Designing a minibinder for a pyridoxamine 5'-phosphate oxidase family protein

How do you grip a surface that is partly acidic and partly made of residues with almost no side chain? This site, on a pyridoxamine 5'-phosphate oxidase family protein from Microbacteriaceae, mixes aspartates and glutamates with stretches of alanine and glycine and a few aromatic rings. A binder has to accommodate the charges while fitting closely against exposed backbone.

The target sequence: MNSTADLPEWSAQGPVVELSEETCWSLIAGAGIGRLGVVIGEQPEIFPVNYFADGETVVFRSAEGTKLRGIVADRLVVFEVDSVGEFHNWSVSVKGAAEVMGPAYANRAAEDALPPWHPVTEYNFVEIRPSSITGRQFEHHLNAVRRSDDGTLSPEL

The starting binder, 87 residues long: MPPDDDFSEEEIRRRERRRMRFLMRRVEQFEEAERAGRAAEFIENFQNPPGFQQFAAFARYLKRRGFPREYRERLDRLLRRVRRRFE

Structure prediction before any mutation:
């Protein structure tokens, strides 16, 4: 169900609905690829990560060599996932502290989680404990919005 | 190299129990979506095969760790439904 009743939120992309925390967790719980953002020194960096979300944390692997592990350990990070599909257009951001899980835990999880095509002998999981989770959902009614509007909207700056 | 700090068994079990409850809730949400005729909508959020493989392996791990028996076949049915999306 869309929330197009609030016309002041209208845009060329259509109405935007801010999502509850519970809905955000449900949307990203499907596992996939997300983007991990960190600041190294003064430089922002973005890394694609395969992740799993368990309703309270976001978990992803640190690959062999642990460069990402060293980067994210004990740091504040941002994690973002979006989707454009037949039913859903949304974006969710998770901010929080990253914690590296120990090798014994990682080894047991890795044996069950690894793709069968590649032998990898050492992984660490990284867990993000959120301080916030926010999200937005966009309407998937392209014909309705575009037909009733000539596309003249003020850009957001 | 020194270990990156093993969690205690108690801490590992706490995380496992939390994640088991999460999987049980996901099963229930899928069944609710099925009853509403919205199973395809629920499944769409499994965005790609590598992410699904990771989710399935994690579920397999939790089954070995004691995932409740009354949810096991229901979870397997969800996993089979998602797998069909990627075939």
């Amino acid at each position: 169900m869309n929330s197009t009743a609030d016309l002041p939120e209208w845009s060329a992309q259509g109405p935007v609905v801010e999502l509850s925390e519970e809905t955000c967790w449900s949307l990203i719980a499907g596992a996939g690829i997300g983007r991990l953002g960190v600041v190294i020194g003064e430089q922002p960096e973005i890394f694609p990560v395969n992740y799993f979300a368990d309703g309270e944390t976001v978990v992803f692997r640190s690959a062999e060599g642990t460069k990402l592990r060293g980067i994210v350990a004990d740091r504040l990070v941002v994690f973002e996932v979006d989707s454009v599909g037949e039913f859903h257009n949304w974006s969710v951001s998770v901010k929080g502290a990253a914690e590296v899980m120990g090798p014994a835990y990682a080894n047991r999880a890795a044996e069950d989680a690894l793709p069968p095509w590649h032998p990898v002998t050492e992984y660490n999981f990284v867990e993000i404990r959120p301080s916030s989770i926010t999200g937005r959902q966009f309407e998937h009614h392209l014909n309705a919005v575009r037909r009733s509007d000539d596309g003249t909207l003020s850009p957001e700056l | 190299m020194p270990p990156d700090d093993d969690f205690s068994e108690e801490e590992i079990r706490r995380r496992e129990r939390r994640r088991m409850r999460f999987l049980m809730r996901r099963v229930e949400q899928f069944e609710e979506a099925e009853r509403a005729g919205r199973a395809a909508e629920f499944i769409e959020n499994f965005q790609n095969p590598p992410g699904f493989q990771q989710f399935a392996a994690f579920a397999r791990y939790l089954k070995r760790r004691g995932f409740p028996r009354e949810y096991r076949e229901r979870l397997d049915r969800l996993l089979r439904r998602v797998r069909r999306r990627f075939e």

The binder meets the target with three helices and the loop between the second and third. Each mutant is built from, and compared with, the best design so far, called the incumbent. All structures and all verdicts on binding come from computation, not measurement.

1. The F7->V, N48->L mutant is predicted to bind far more weakly than the incumbent, here the starting design. F7, in helix 1, packs against target E99, while N48, in the loop, brushes target G32 and I33. With a smaller side chain at one site and no polar amide at the other, the binder has no reliable placement. Either substitution could be responsible.

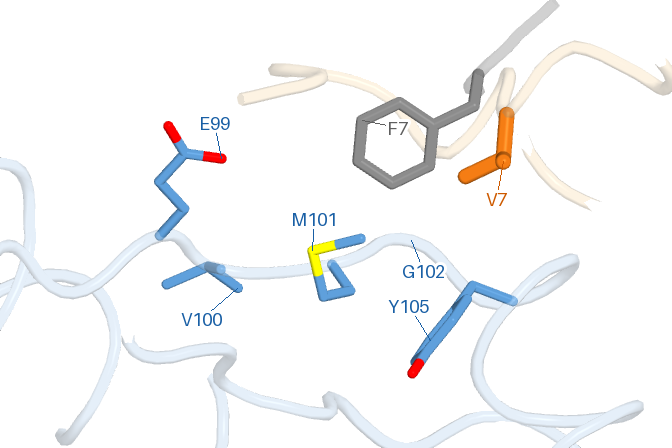
F7->V near target E99 and Y105, with the old side chain gray, the new one orange and target residues blue. Throughout, dashed lines are the polar contacts of just the one model drawn; the text follows the consensus of the predictions, so the two can differ.

2. F46->M: predicted binding deteriorates sharply. Loop residue F46 rests on target G30, and the mutant cannot be placed with confidence. Glycine leaves backbone exposed, which a flat ring may cover better than flexible methionine can.

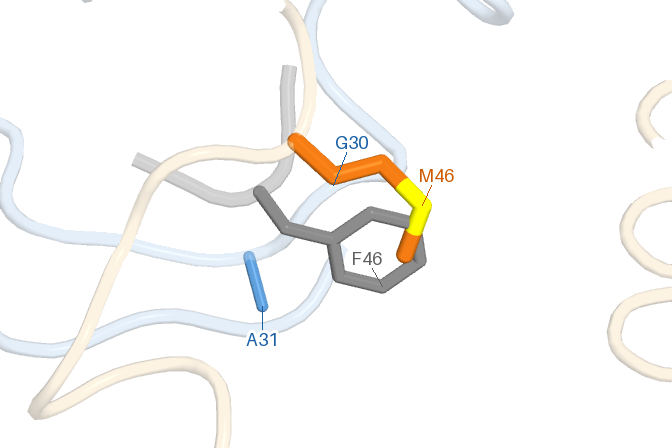
F46->M beside target G30 and A31, overlaid on the incumbent's pose.

3. When G51->W is introduced, modelled binding is greatly weakened. G51, in helix 3, lies just within reach of target A31 and G32. No convincing pose emerges with tryptophan, probably because there is too little room for its indole.

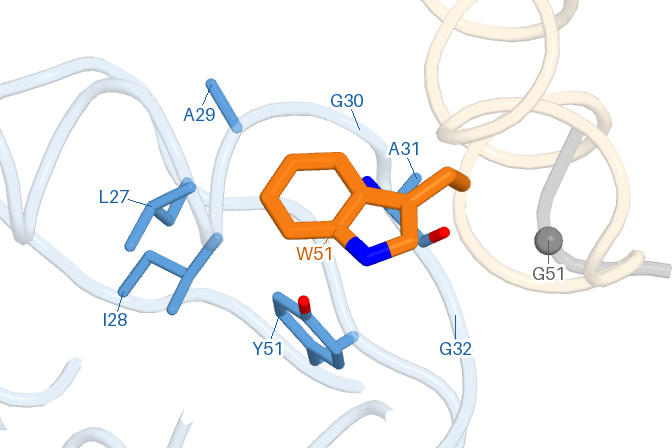
G51->W near target G30, A31 and G32, overlaid on the incumbent's pose.

4. The F46->T mutant is a far weaker binder in the prediction. Again the ring over target G30 is gone, and the binder finds no dependable position. Neither a long nonpolar side chain nor a short polar one replaces phenylalanine, suggesting that its broad face matters.

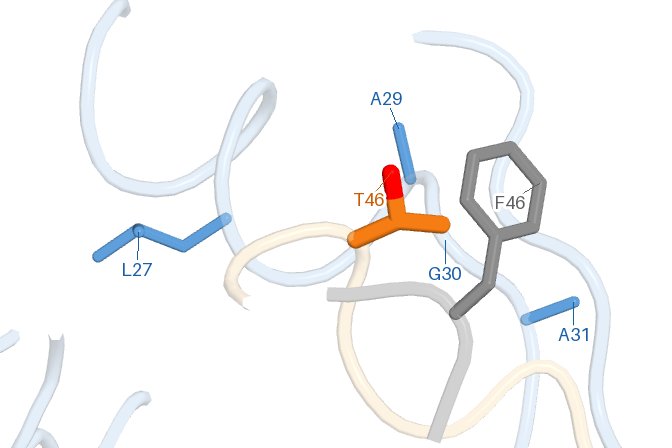
F46->T beside target G30 and A31, overlaid on the incumbent's pose.

5. Q54->N: computed binding declines. The binder's Q54, in helix 3, grazes target N50, Y51, F52 and A113. Asparagine keeps the amide but is one carbon shorter, and the pose becomes uncertain. Reach may matter even where contact is light.

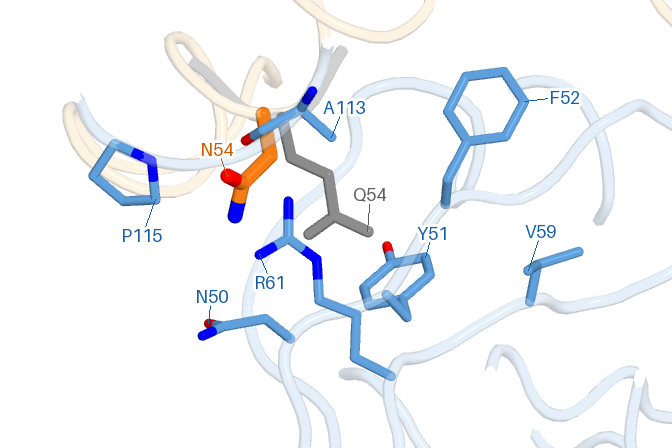
Q54->N among target N50, Y51, F52 and A113, overlaid on the incumbent's pose.

6. With D5->S and F58->M introduced, predicted binding is essentially unchanged. D5, in helix 1, only skims target G102, whereas F58, in helix 3, packs on target F52. Neither replacement keeps a steady contact, but the binder's R19 now packs on F52, which may compensate. The starting design remains the incumbent.

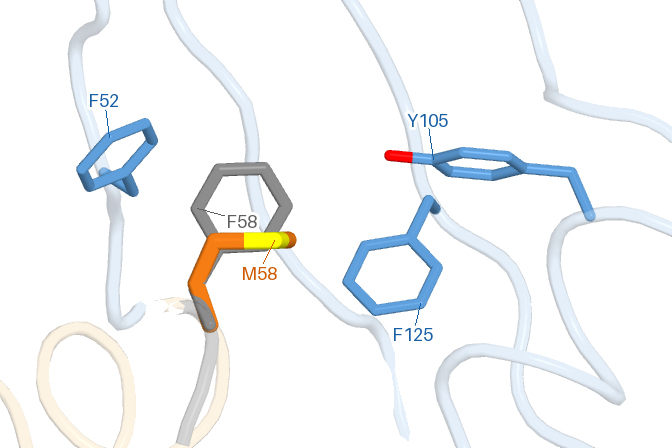
F58->M with target F52, Y105 and F125.

7. The E44->Q mutant is expected to bind more weakly. E44, in helix 2, packs on target G85 and F87 and hydrogen-bonds to the backbone of E86, F87 and H88, as well as to the H88 side chain. Glutamine merely brushes F87 and H88, and new packing of the binder's N48 on target I33 does not make up the difference. A carboxylate likely suits this run of backbone NH groups better than a neutral amide.

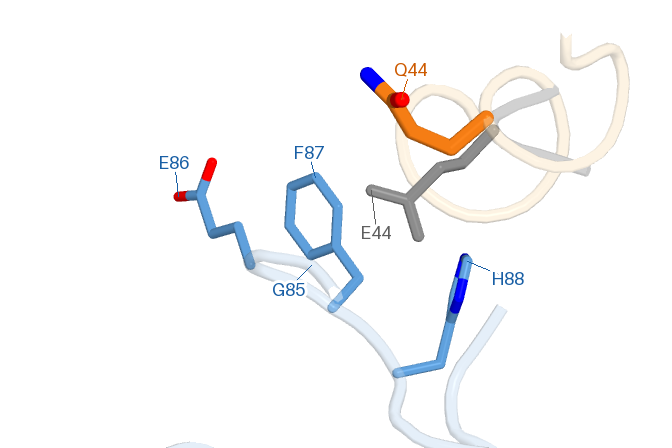
E44->Q at the target loop of G85, E86, F87 and H88.

8. R26->M with A40->G: predicted binding improves. In helix 1, R26 packs on target A29, while methionine covers both S26 and A29, plausibly a better use of an uncharged patch. In helix 2, glycine gives up most of alanine's contact with target F87. The pose shifts, bringing binder F22 onto target W25 and binder N45 onto target L27. There are apparent costs too: binder R19 loses its hydrogen bond to target Y105, and binder E44 approaches the like-charged target E86. Neither substitution can be credited alone, and both pass into the new incumbent.

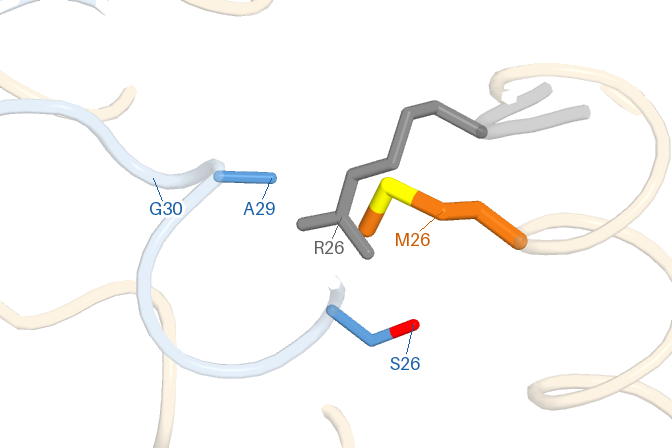
R26->M beside target S26, A29 and G30.

9. When F7->V and G51->Q are introduced, modelled binding is much weakened. The binder's F7 now packs on target Y105, and valine has no lasting contact. Glutamine presses on target A31, which glycine only grazed. The pose moves, easing the E44 charge conflict but breaking the salt bridge from binder R64 to target D112. Crowding at position 51 would fit the tryptophan result, though F7->V may also contribute.

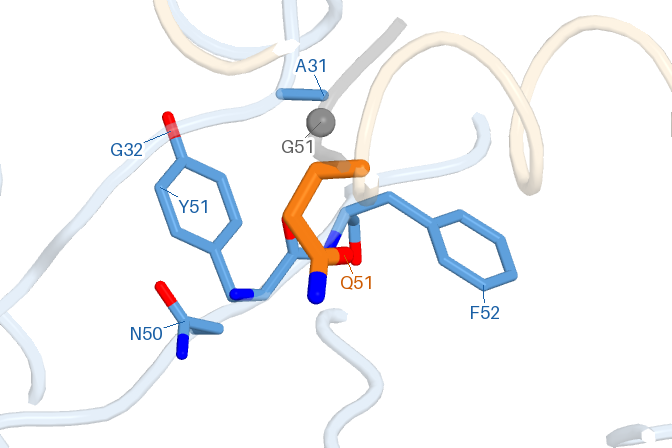
G51->Q near target A31 and G32, with the previous binder overlaid on the new pose.

10. The Q54->T mutant is a weaker predicted binder than the incumbent. Glutamine now packs on target A113, and threonine trades this for target F52. The short, branched side chain seems a poor substitute for glutamine's reach.

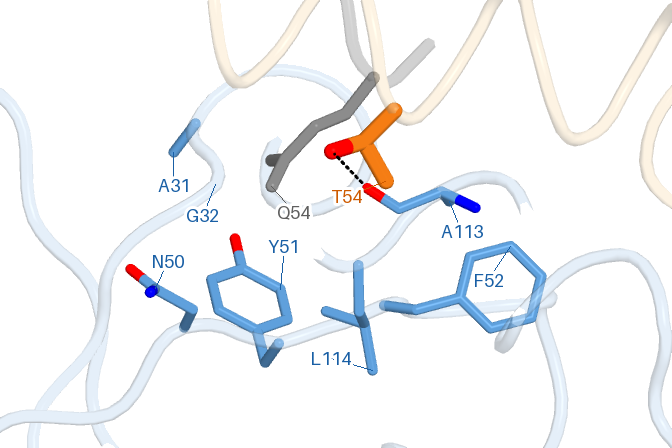
Q54->T among target Y51, F52 and A113.

11. P50->R: computed binding improves. P50, near the start of helix 3, has no steady target contact, and arginine only brushes target N50. Elsewhere, binder N48 gains a hydrogen bond to the backbone of target A31. Removing proline's constraint may let the adjoining loop settle, so the benefit could be indirect. R50 joins the incumbent.

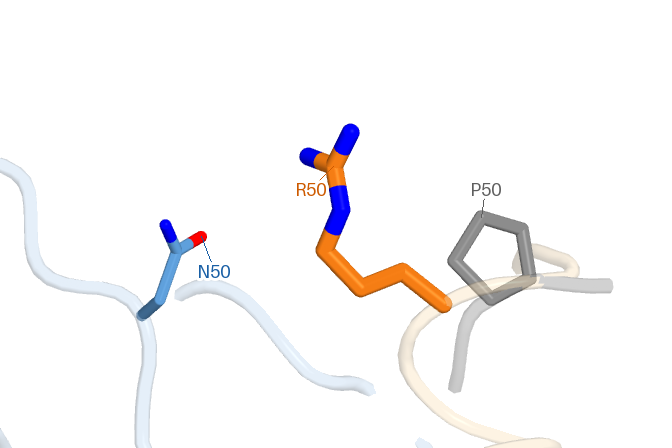
P50->R beside target N50.

12. When Q54->N is introduced into this incumbent, predicted binding is weakened. Asparagine gives up the packing on target A113 and hydrogen-bonds to the backbone of target Y51. A new hydrogen bond need not be a net gain, since polar groups must shed water to form it.

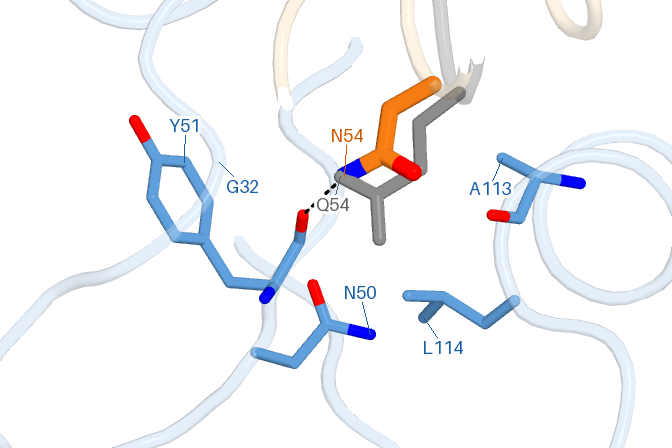
Q54->N near target N50, Y51 and A113.

13. The Q47->M mutant is expected to bind far more weakly. Loop residue Q47 packs on target A31 and S83, and with methionine no reliable pose is found. The two are similar in size, so the amide's polarity may matter, although the contacts alone do not explain the loss.

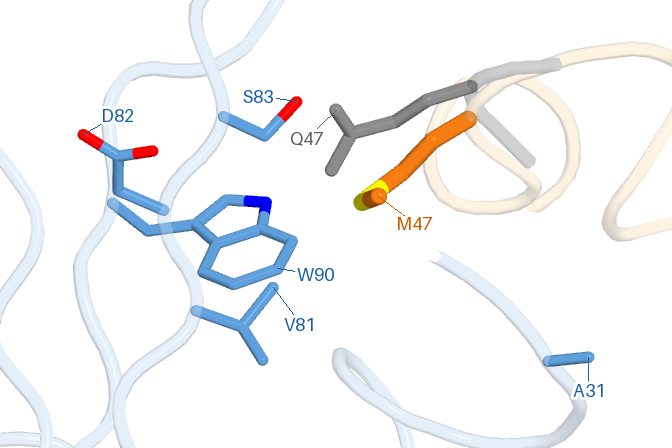
Q47->M near target A31, S83 and W90.

14. Q54->T: modelled binding deteriorates steeply versus the incumbent that carries R50. This time threonine keeps contact with target A113 and adds F52, so the contacts do not account for the drop. Touching A113 is apparently not enough, and glutamine's length and flexibility may be what count.

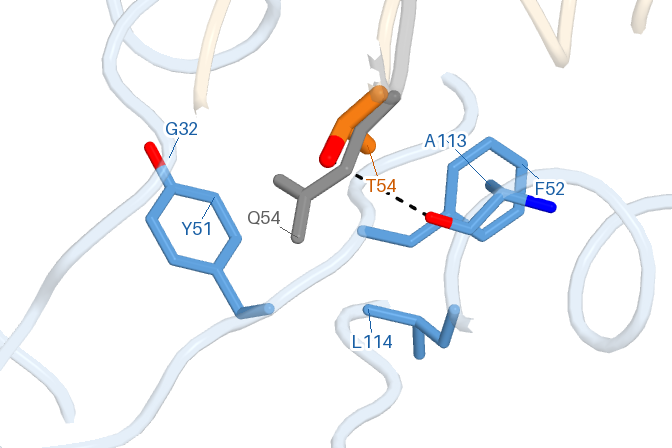
Q54->T with target Y51, F52, A113 and L114.

15. When R19->Q is introduced, predicted binding is improved. R19, in helix 1, packs on target D54 and forms a salt bridge with it. Glutamine keeps the packing and hydrogen-bonds to both D54 and target N107, while binder I12 gains packing on target R108 and binder R15 on N107. With R15 and R18 already supplying positive charge nearby, a compact amide that both donates and accepts may fit better than another arginine. Q19 is kept.

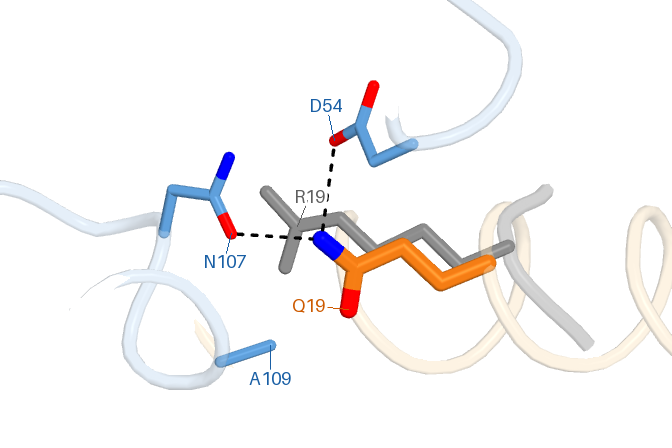
R19->Q with target D54, N107 and A109.

The best design overall combines R19->Q, R26->M, A40->G and P50->R. It is predicted to bind far better than the starting design, with a confidently modelled interface.

Its sequence: MPPDDDFSEEEIRRRERRQMRFLMRMVEQFEEAERAGRAGEFIENFQNPRGFQQFAAFARYLKRRGFPREYRERLDRLLRRVRRRFE

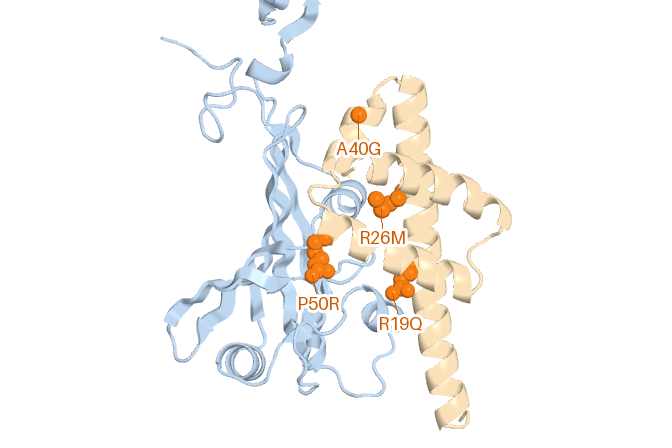
The final complex, with the target pale blue, the binder pale orange and side chains that differ from the start as orange spheres.

So what does this target want? Along helix 1, the predictions favor a neutral amide at binder position 19, bridging target D54 and N107. Around it, the modelled interface has R15 and R18 facing the acidic cluster of target D54, E56 and E127, and R25 paired with target E22, though these arginines were never varied. F22 and M26 supply nonpolar packing around target S26 and A29, with M26 tested only alongside G40.

In helix 2 and the loop, the predictions favor a carboxylate at binder position 44 for the backbone of target E86 and F87, an aromatic ring at 46 over target G30, and glutamine at 47 beside target S83. Binder N48 adds a hydrogen bond to the target backbone.

In helix 3, they favor arginine over proline at 50, glycine at 51 and full-length glutamine at 54, while binder R64 pairs with target D112. They argue against bulk at 51, shorter side chains at 54, and removing the charge at 44, the ring at 46 or the amide at 47.